Interviewer: The target is a PPM-type phosphatase domain-containing protein from Pentapetalae.

Target sequence: MLLSSWEASFVKSFKEIDEELSLDSSIDSFCSGSTAVTMIKQGDHLVIANLGDSRAVLCTRGQKNQPVPIQLTVDLKPNIKSEADRIKKCKGRVFAMDEEPEVFRVWLPDENCPGLAMARAFGDFCLKDYGLISTPEVSYRKLTPDDEFVVLATDGVRVK

Starting minibinder: MIFAFDFKDDKYILIELKTDDDDDGTTEYALTRIDDDGDEVVTYFKIDDDGDVVSMTETIYKKQ

Predicted starting complex, target first:
């Protein structure tokens, strides 16, 4: 599969997963959800799909052969301009509570809930009419001989 | 959930949790590989509560 077609496939697959989740009555996904990060490696080409604030971190080598972390994903936080604009256009609200002034969250139009600290996720269907989306951000990297491993970490579904 | 993929051997590697979330908000993990000399190479990294890697170090345990 061509590298550019992986992006289209990831976008389609994430939408299908979210739709399947919305129809599964055995899972309470209305006020709970999950972020994701996934990876495909073909030869020296790495394709990463990120939904929310899950992360992929590369370990590579610095000039003194020391390990150096490089984050390959961008956390899709609500206060990122494009994310906030989408949410507000859909009548959601983006603000931080006084107790956590650096943690921006997504809120319903008329209630100070649920307070989700990410702008994209699976589930959380209570916010899907208000600008939360399940579209991943897809990135590419051509690996070099200095690139040794990648760490994939997901945020827990319990963001409080 | 946290795991690693090693590009040298195209395989997933186990990550050990060394320190749970503490008062400073960091969690430490370790990842162990075997290099070409047969030495155990352990990469330690700490992740803060924002998910940022705040330290990454390496220790090599010689075989023999």

Designer: All structures and outcomes here are computed predictions, not measurements.

Interviewer: Would F7R/D10Q/D52Q change predicted binding? Binder Phe7 nestles among target Leu46, Leu58, Leu143 and Val150, while binder Asp10 and Asp52 form salt bridges with target Lys41 and Arg55.

Designer: Yes, predicted binding is far weaker, with no reliable pose. Putting charge in a greasy pocket while removing salt bridges probably costs too much. The starting design remains the current lead.

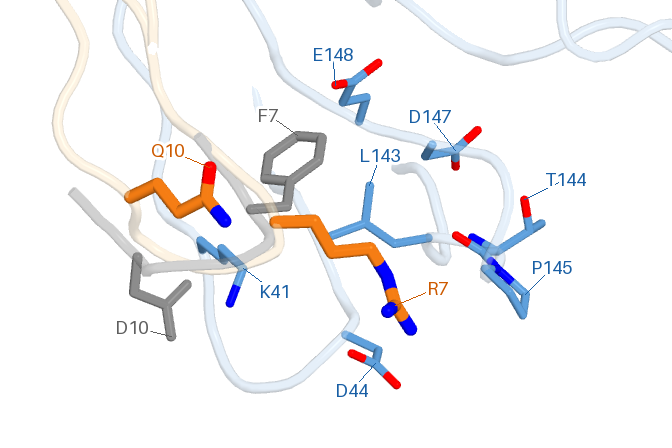
F7R/D10Q near target Lys41, Leu143 and Glu148, with old side chains gray, new ones orange and target residues blue. These views use one predicted model apiece and draw its polar contacts as dashes; a bond that most other predictions lack is treated as absent in the text.

Interviewer: Predict I2E/F5L/R33H/E58F. Binder Ile2 and Phe5 touch target Val151 and Met39; Arg33 and Glu58 pair with target Glu148 and Arg61.

Designer: Complex formation is predicted to be strongly disfavoured. The placement is uncertain, but lost charge pairing may contribute.

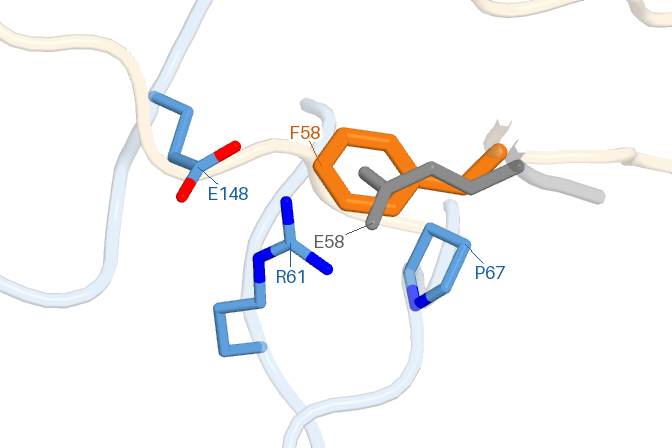
E58F overlaid on the earlier pose, near target Arg61, Pro67 and Glu148.

Interviewer: Rank T43D/D50R/D52P/E58V against the current lead. Binder Thr43 touches target Phe149, Asp50 grazes target Arg55, and Asp52 and Glu58 make those salt bridges.

Designer: The lead looks far stronger in the prediction, and the variant finds no convincing pose. Stripping away the acids facing the target's arginines is a plausible cause.

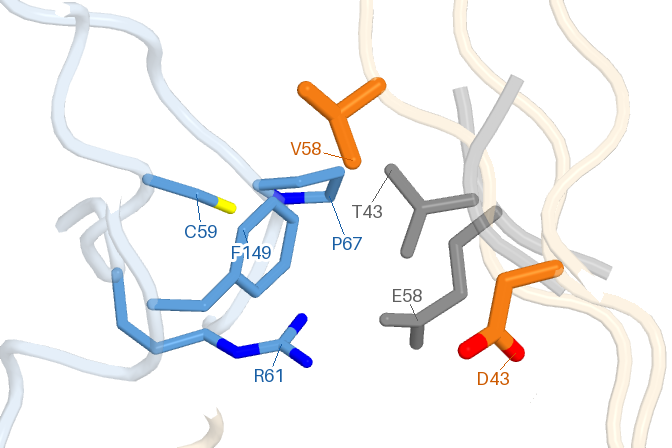
E58V/T43D overlaid on the earlier pose, near target Arg61, Pro67 and Phe149.

Interviewer: Would I2L/F5Y/F7L be expected to bind differently? These binder residues meet target Val151, Met39 and the pocket, respectively.

Designer: Yes, more strongly in the prediction, so it becomes the current lead. Leu2 shifts to target Ala153, Tyr5 keeps Met39, and Leu7 stays in the pocket without reaching Leu46 or Leu58. Binder Lys8 gains a hydrogen bond to target Pro145's backbone, and binder Ile13 meets target Phe149. The strand may sit better, though no single substitution can take credit.

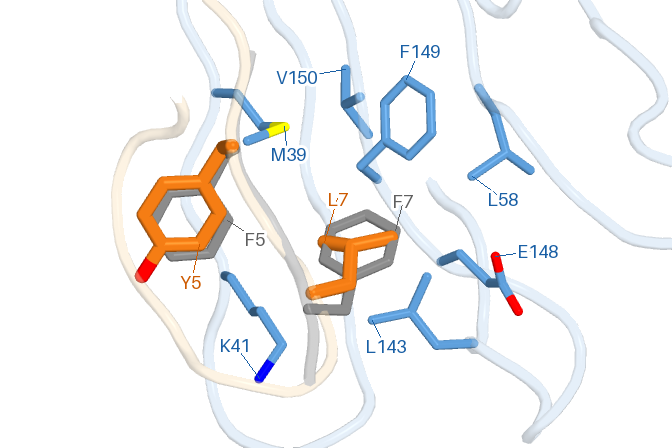
F7L/F5Y beside target Met39, Lys41, Leu143 and Val150.

Interviewer: What happens with F3I/L7F/T43I/F45L? Binder Phe3 bonds to target Leu152's backbone, Leu7 occupies the pocket, Thr43 touches target Phe149, and Phe45 skims target Val151.

Designer: The predicted complex is much less favourable. Phe7 regains target Leu46 and Leu58, and Ile43 adds Pro67, but the new Lys8 and Ile13 contacts disappear. Deeper pocket filling evidently guarantees nothing.

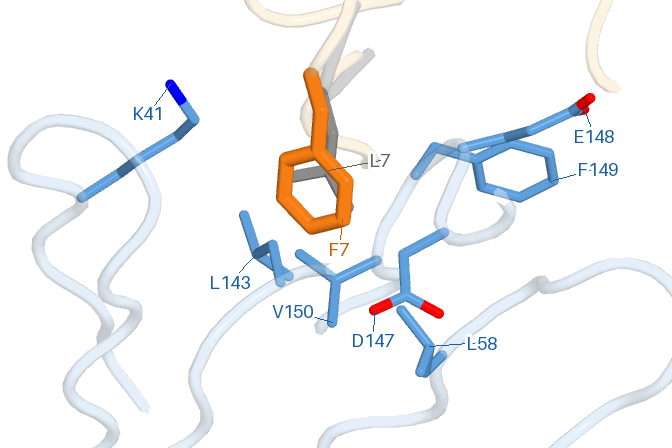
L7F among target Leu58, Leu143 and Val150.

Interviewer: Which is predicted to bind better, the current lead or L2E/L31N/D50L/G51V? Binder Leu2 and Leu31 touch target Ala153 and Phe149; the backbones of Asp50 and Gly51 bond to target Arg55.

Designer: The lead, by a wide predicted margin; the variant has no dependable placement. Hydrophobic contacts turn polar, and replacing glycine may strain the loop.

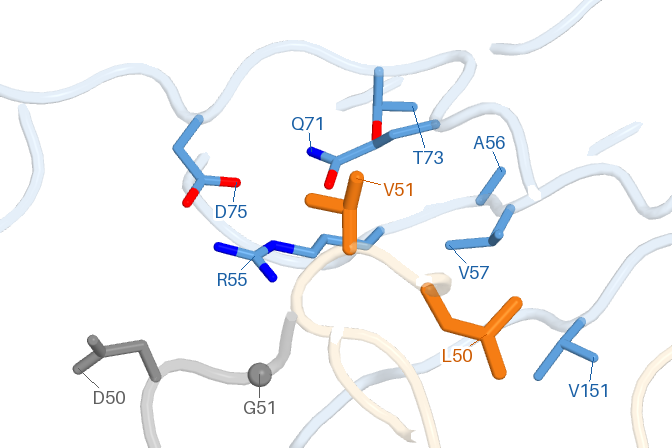
D50L/G51V overlaid on the earlier pose, near target Arg55, Val57 and Gln71.

Interviewer: Does L7R/L31K/R33E/D52N alter computed binding? It replaces the binder's pocket leucine, its leucine against target Phe149, and its partners for target Glu148 and Arg55.

Designer: Yes, modelled binding is far weaker. Arg7 reaches target Asp44 for a salt bridge but leaves Val150. Glu33 faces target Glu148, probably repelling it, and Asn52 offers Arg55 only a hydrogen bond.

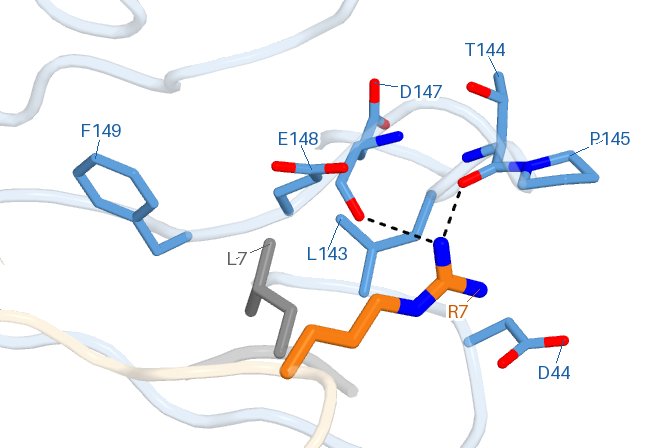
L7R near target Asp44, Leu143 and Glu148.

Interviewer: Forecast F3M/L7M/F45N/G51K. The original binder residues lie by target Leu152, the pocket, Val151 and Arg55, respectively.

Designer: Association is predicted to suffer badly, and no pose is trustworthy. Lysine beside target Arg55 might be repelled, but the cause is unresolved.

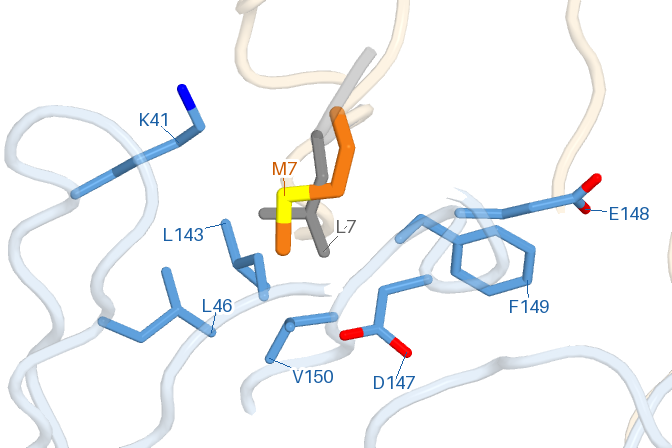
L7M near target Lys41, Leu46, Leu143 and Val150.

Interviewer: How does F3L/D6E/V53N rank? Binder Phe3 makes its backbone bond, Asp6 brushes target Glu148 and Phe149, and Val53 rests against target Val57 and Pro69.

Designer: The current lead is predicted to be far stronger. Leu3 and Glu6 preserve their contacts, but Asn53 loses its hold, and the binder's Lys8 and Asp50 hydrogen bonds go. That target patch probably prefers a nonpolar partner.

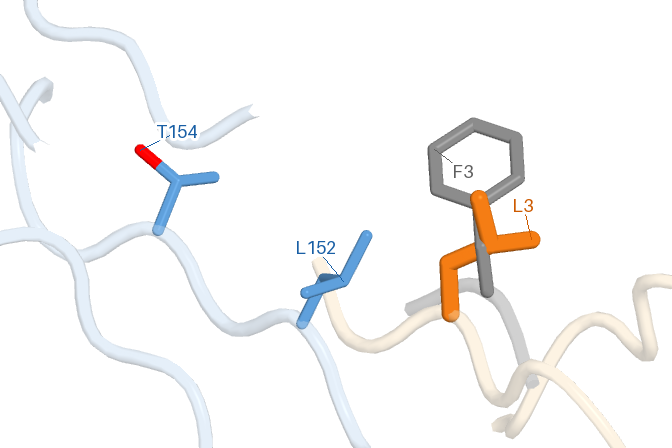
F3L beside target Leu152 and Thr154.

Interviewer: Would K8M/D52Q/E58Y make a difference? Binder Lys8 bonds to target Pro145, while Asp52 and Glu58 pair with target Arg55 and Arg61.

Designer: Yes, expected binding drops sharply. Met8 and Gln52 barely reach the target. Tyr58 hydrogen-bonds to target Arg61, which seemingly cannot make up for the lost interactions.

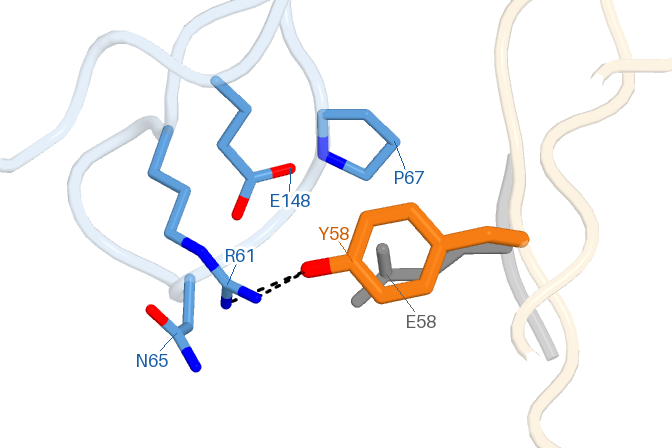
E58Y near target Arg61, Pro67 and Glu148.

Interviewer: What do you expect from M1R/F3W/Y5F/L7E? All these binder positions make backbone bonds along the target strand from Glu148 to Thr154.

Designer: A strongly disfavoured complex is predicted, without a settled pose. Glu7 would bring negative charge into a hydrophobic pocket beside target Asp147 and Glu148, a likely mismatch.

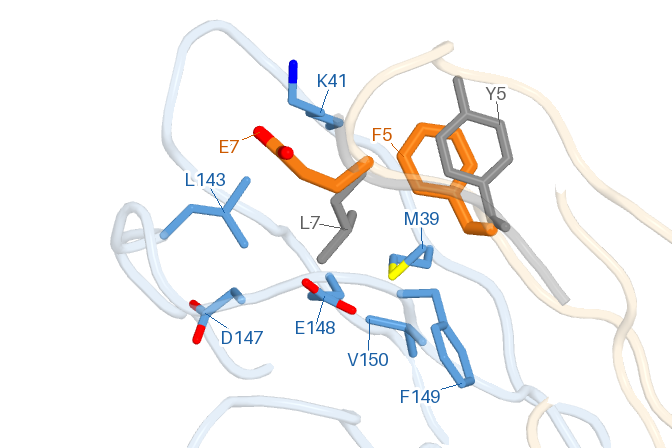
L7E/Y5F near target Met39, Asp147, Glu148 and Val150.

Interviewer: Compare F3Y/L7W/M56Q/T57M with the current lead. Besides the strand and pocket positions, binder Met56 covers target Cys59, Pro67 and Pro69, and Thr57 grazes Pro67.

Designer: The lead is predicted to bind far better; the variant's position is unclear. Tryptophan may crowd the pocket, and glutamine may suit the proline-rich patch poorly.

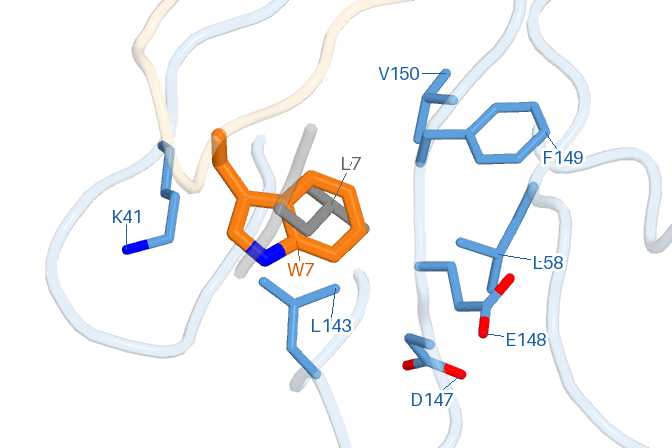
L7W among target Leu58, Leu143 and Val150.

Interviewer: Would D10L/F45L/E58F shift modelled binding? Binder Asp10 and Glu58 pair with target Lys41 and Arg61, and Phe45 lightly touches target Val151.

Designer: Yes, it is predicted to be far weaker, with no credible pose. Greasy side chains cannot balance those positive charges, which may explain it.

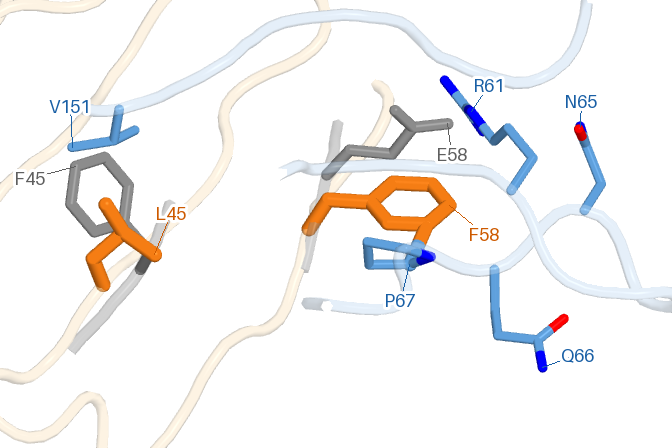
E58F/F45L near target Arg61, Pro67 and Val151.

Interviewer: Predict F3I/Y5F/L17P. Binder Phe3 and Tyr5 pair with the target strand, Tyr5 also touches target Met39, and Leu17 has no lasting contact.

Designer: Complex formation is predicted to be disfavoured, though less severely. Phe5 adds target Lys41, but binder Met1 loses its backbone bond to target Thr154. Proline might distort the binder's own sheet.

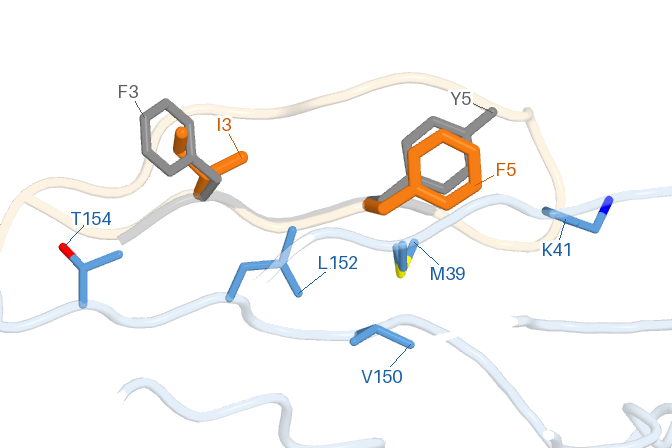
Y5F/F3I beside target Met39, Lys41 and Leu152.

Interviewer: Which is expected to be stronger, D6P/I13T/L31M or the current lead? Binder Asp6 skims target Glu148 and Phe149, while Ile13 and Leu31 lean on Phe149.

Designer: The lead looks much stronger as modelled. Met31 keeps target Phe149, but Thr13 lets go, and binder Asp10 loses its salt bridge. Proline may disturb the strand leading into the pocket.

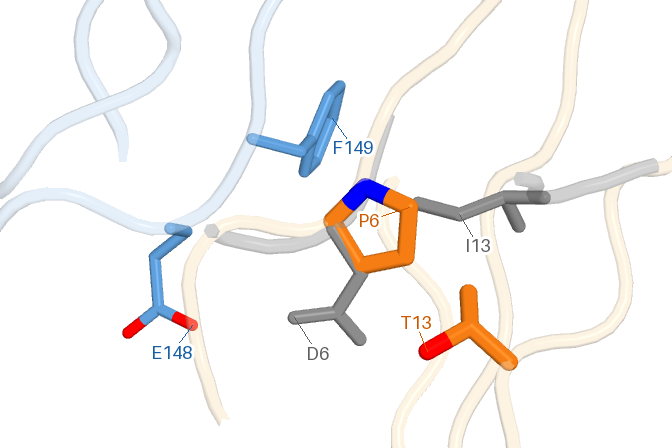
D6P/I13T beside target Glu148 and Phe149.

Interviewer: Would A4E/K8E/L31W be predicted to bind any differently? Binder Ala4 grazes target Val150 and Val151, Lys8 bonds to target Pro145, and Leu31 touches target Phe149.

Designer: Yes, far more weakly by prediction, and its placement is doubtful. Added acids near an acidic target stretch, or tryptophan's bulk, could be responsible.

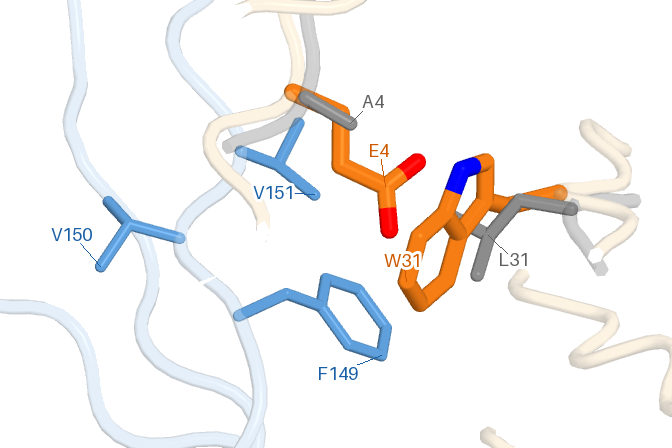
A4E/L31W near target Phe149, Val150 and Val151.

Interviewer: What is the outlook for M1G/F3E/K18I/L31V? Binder Met1 and Phe3 bond to the backbones of target Thr154 and Leu152, Lys18 has no stable contact, and Leu31 meets target Phe149.

Designer: Complex formation is predicted to be favoured, making this the current lead. Gly1 adds a hydrogen bond to target Thr154, Glu3 keeps the backbone pairing, Val31 retains Phe149, and Ile18 stays off the interface. Binder Phe45 and Met56 gain target Val151 and Val68, although Ile13 leaves Phe149. Smaller side chains may let the surfaces settle together, but the contributions are inseparable.

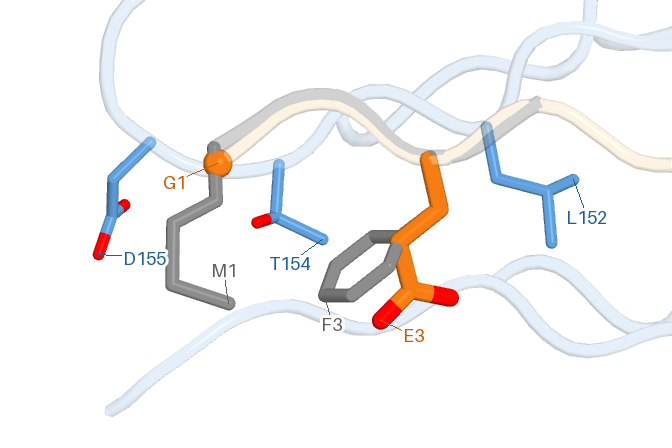
M1G/F3E beside target Leu152, Thr154 and Asp155.

Interviewer: Rank L2F/R33H/I47F/D52N. Binder Leu2 touches target Ala153 and Val157, Ile47 brushes Val157, and Arg33 and Asp52 pair with target Glu148 and Arg55.

Designer: The current lead is predicted to bind far more strongly. Phe2 trades target Val157 for Val151, which Phe47 only grazes. His33 hydrogen-bonds to Glu148, and Asn52 scarcely reaches Arg55. The missing salt bridges probably matter.

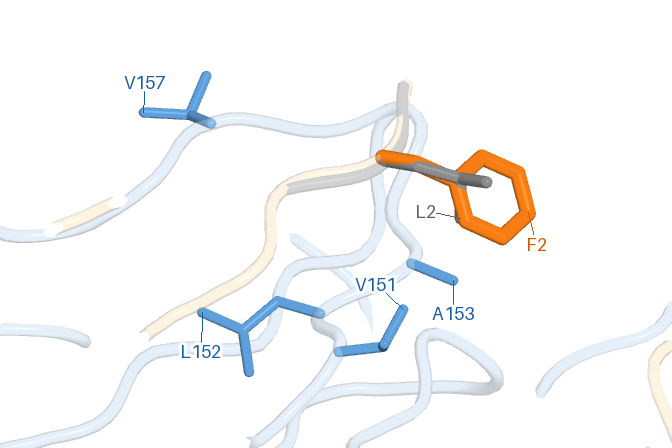
L2F near target Val151, Ala153 and Val157.

Interviewer: Which design is best overall?

Designer: The one combining I2L/F5Y/F7L with M1G/F3E/K18I/L31V. It has a confidently modelled interface and is predicted to bind far better than the start.

Final sequence: GLEAYDLKDDKYILIELITDDDDDGTTEYAVTRIDDDGDEVVTYFKIDDDGDVVSMTETIYKKQ

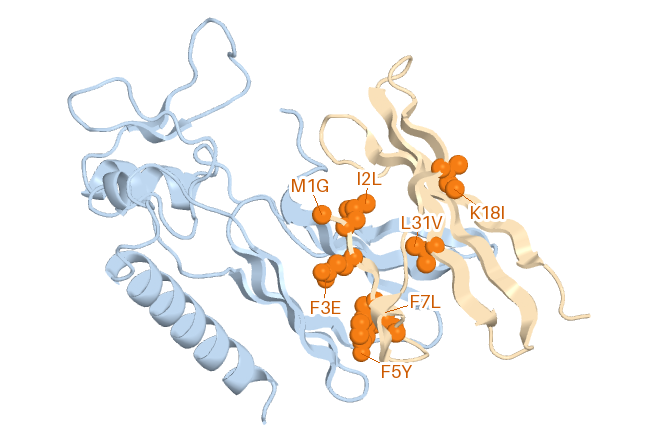
The final complex, with the target pale blue, the binder pale orange and side chains differing from the start as orange spheres.

Interviewer: What does this target want from a binder?

Designer: The predictions favour a strand whose positions 1, 3, 5 and 7 pair with the backbones of target Thr154, Leu152, Val150 and Glu148. In the best binder, position 1 is glycine, 3 tolerates an acid, 5 is aromatic, and 2 and 7 are leucines. Nonpolar Val31, Phe45, Val53 and Met56 cover target Phe149, Val151 and the patch around Pro67 and Pro69.

Around that core, they favour binder acids at 10, 52 and 58 facing target Lys41, Arg55 and Arg61, arginine at 33 for target Glu148, lysine at 8 for target Pro145, and glycine at 51. They argue against charge or great bulk at 7, prolines in the strands, and surrendering salt bridges. Since substitutions always come in groups, each preference remains an inference.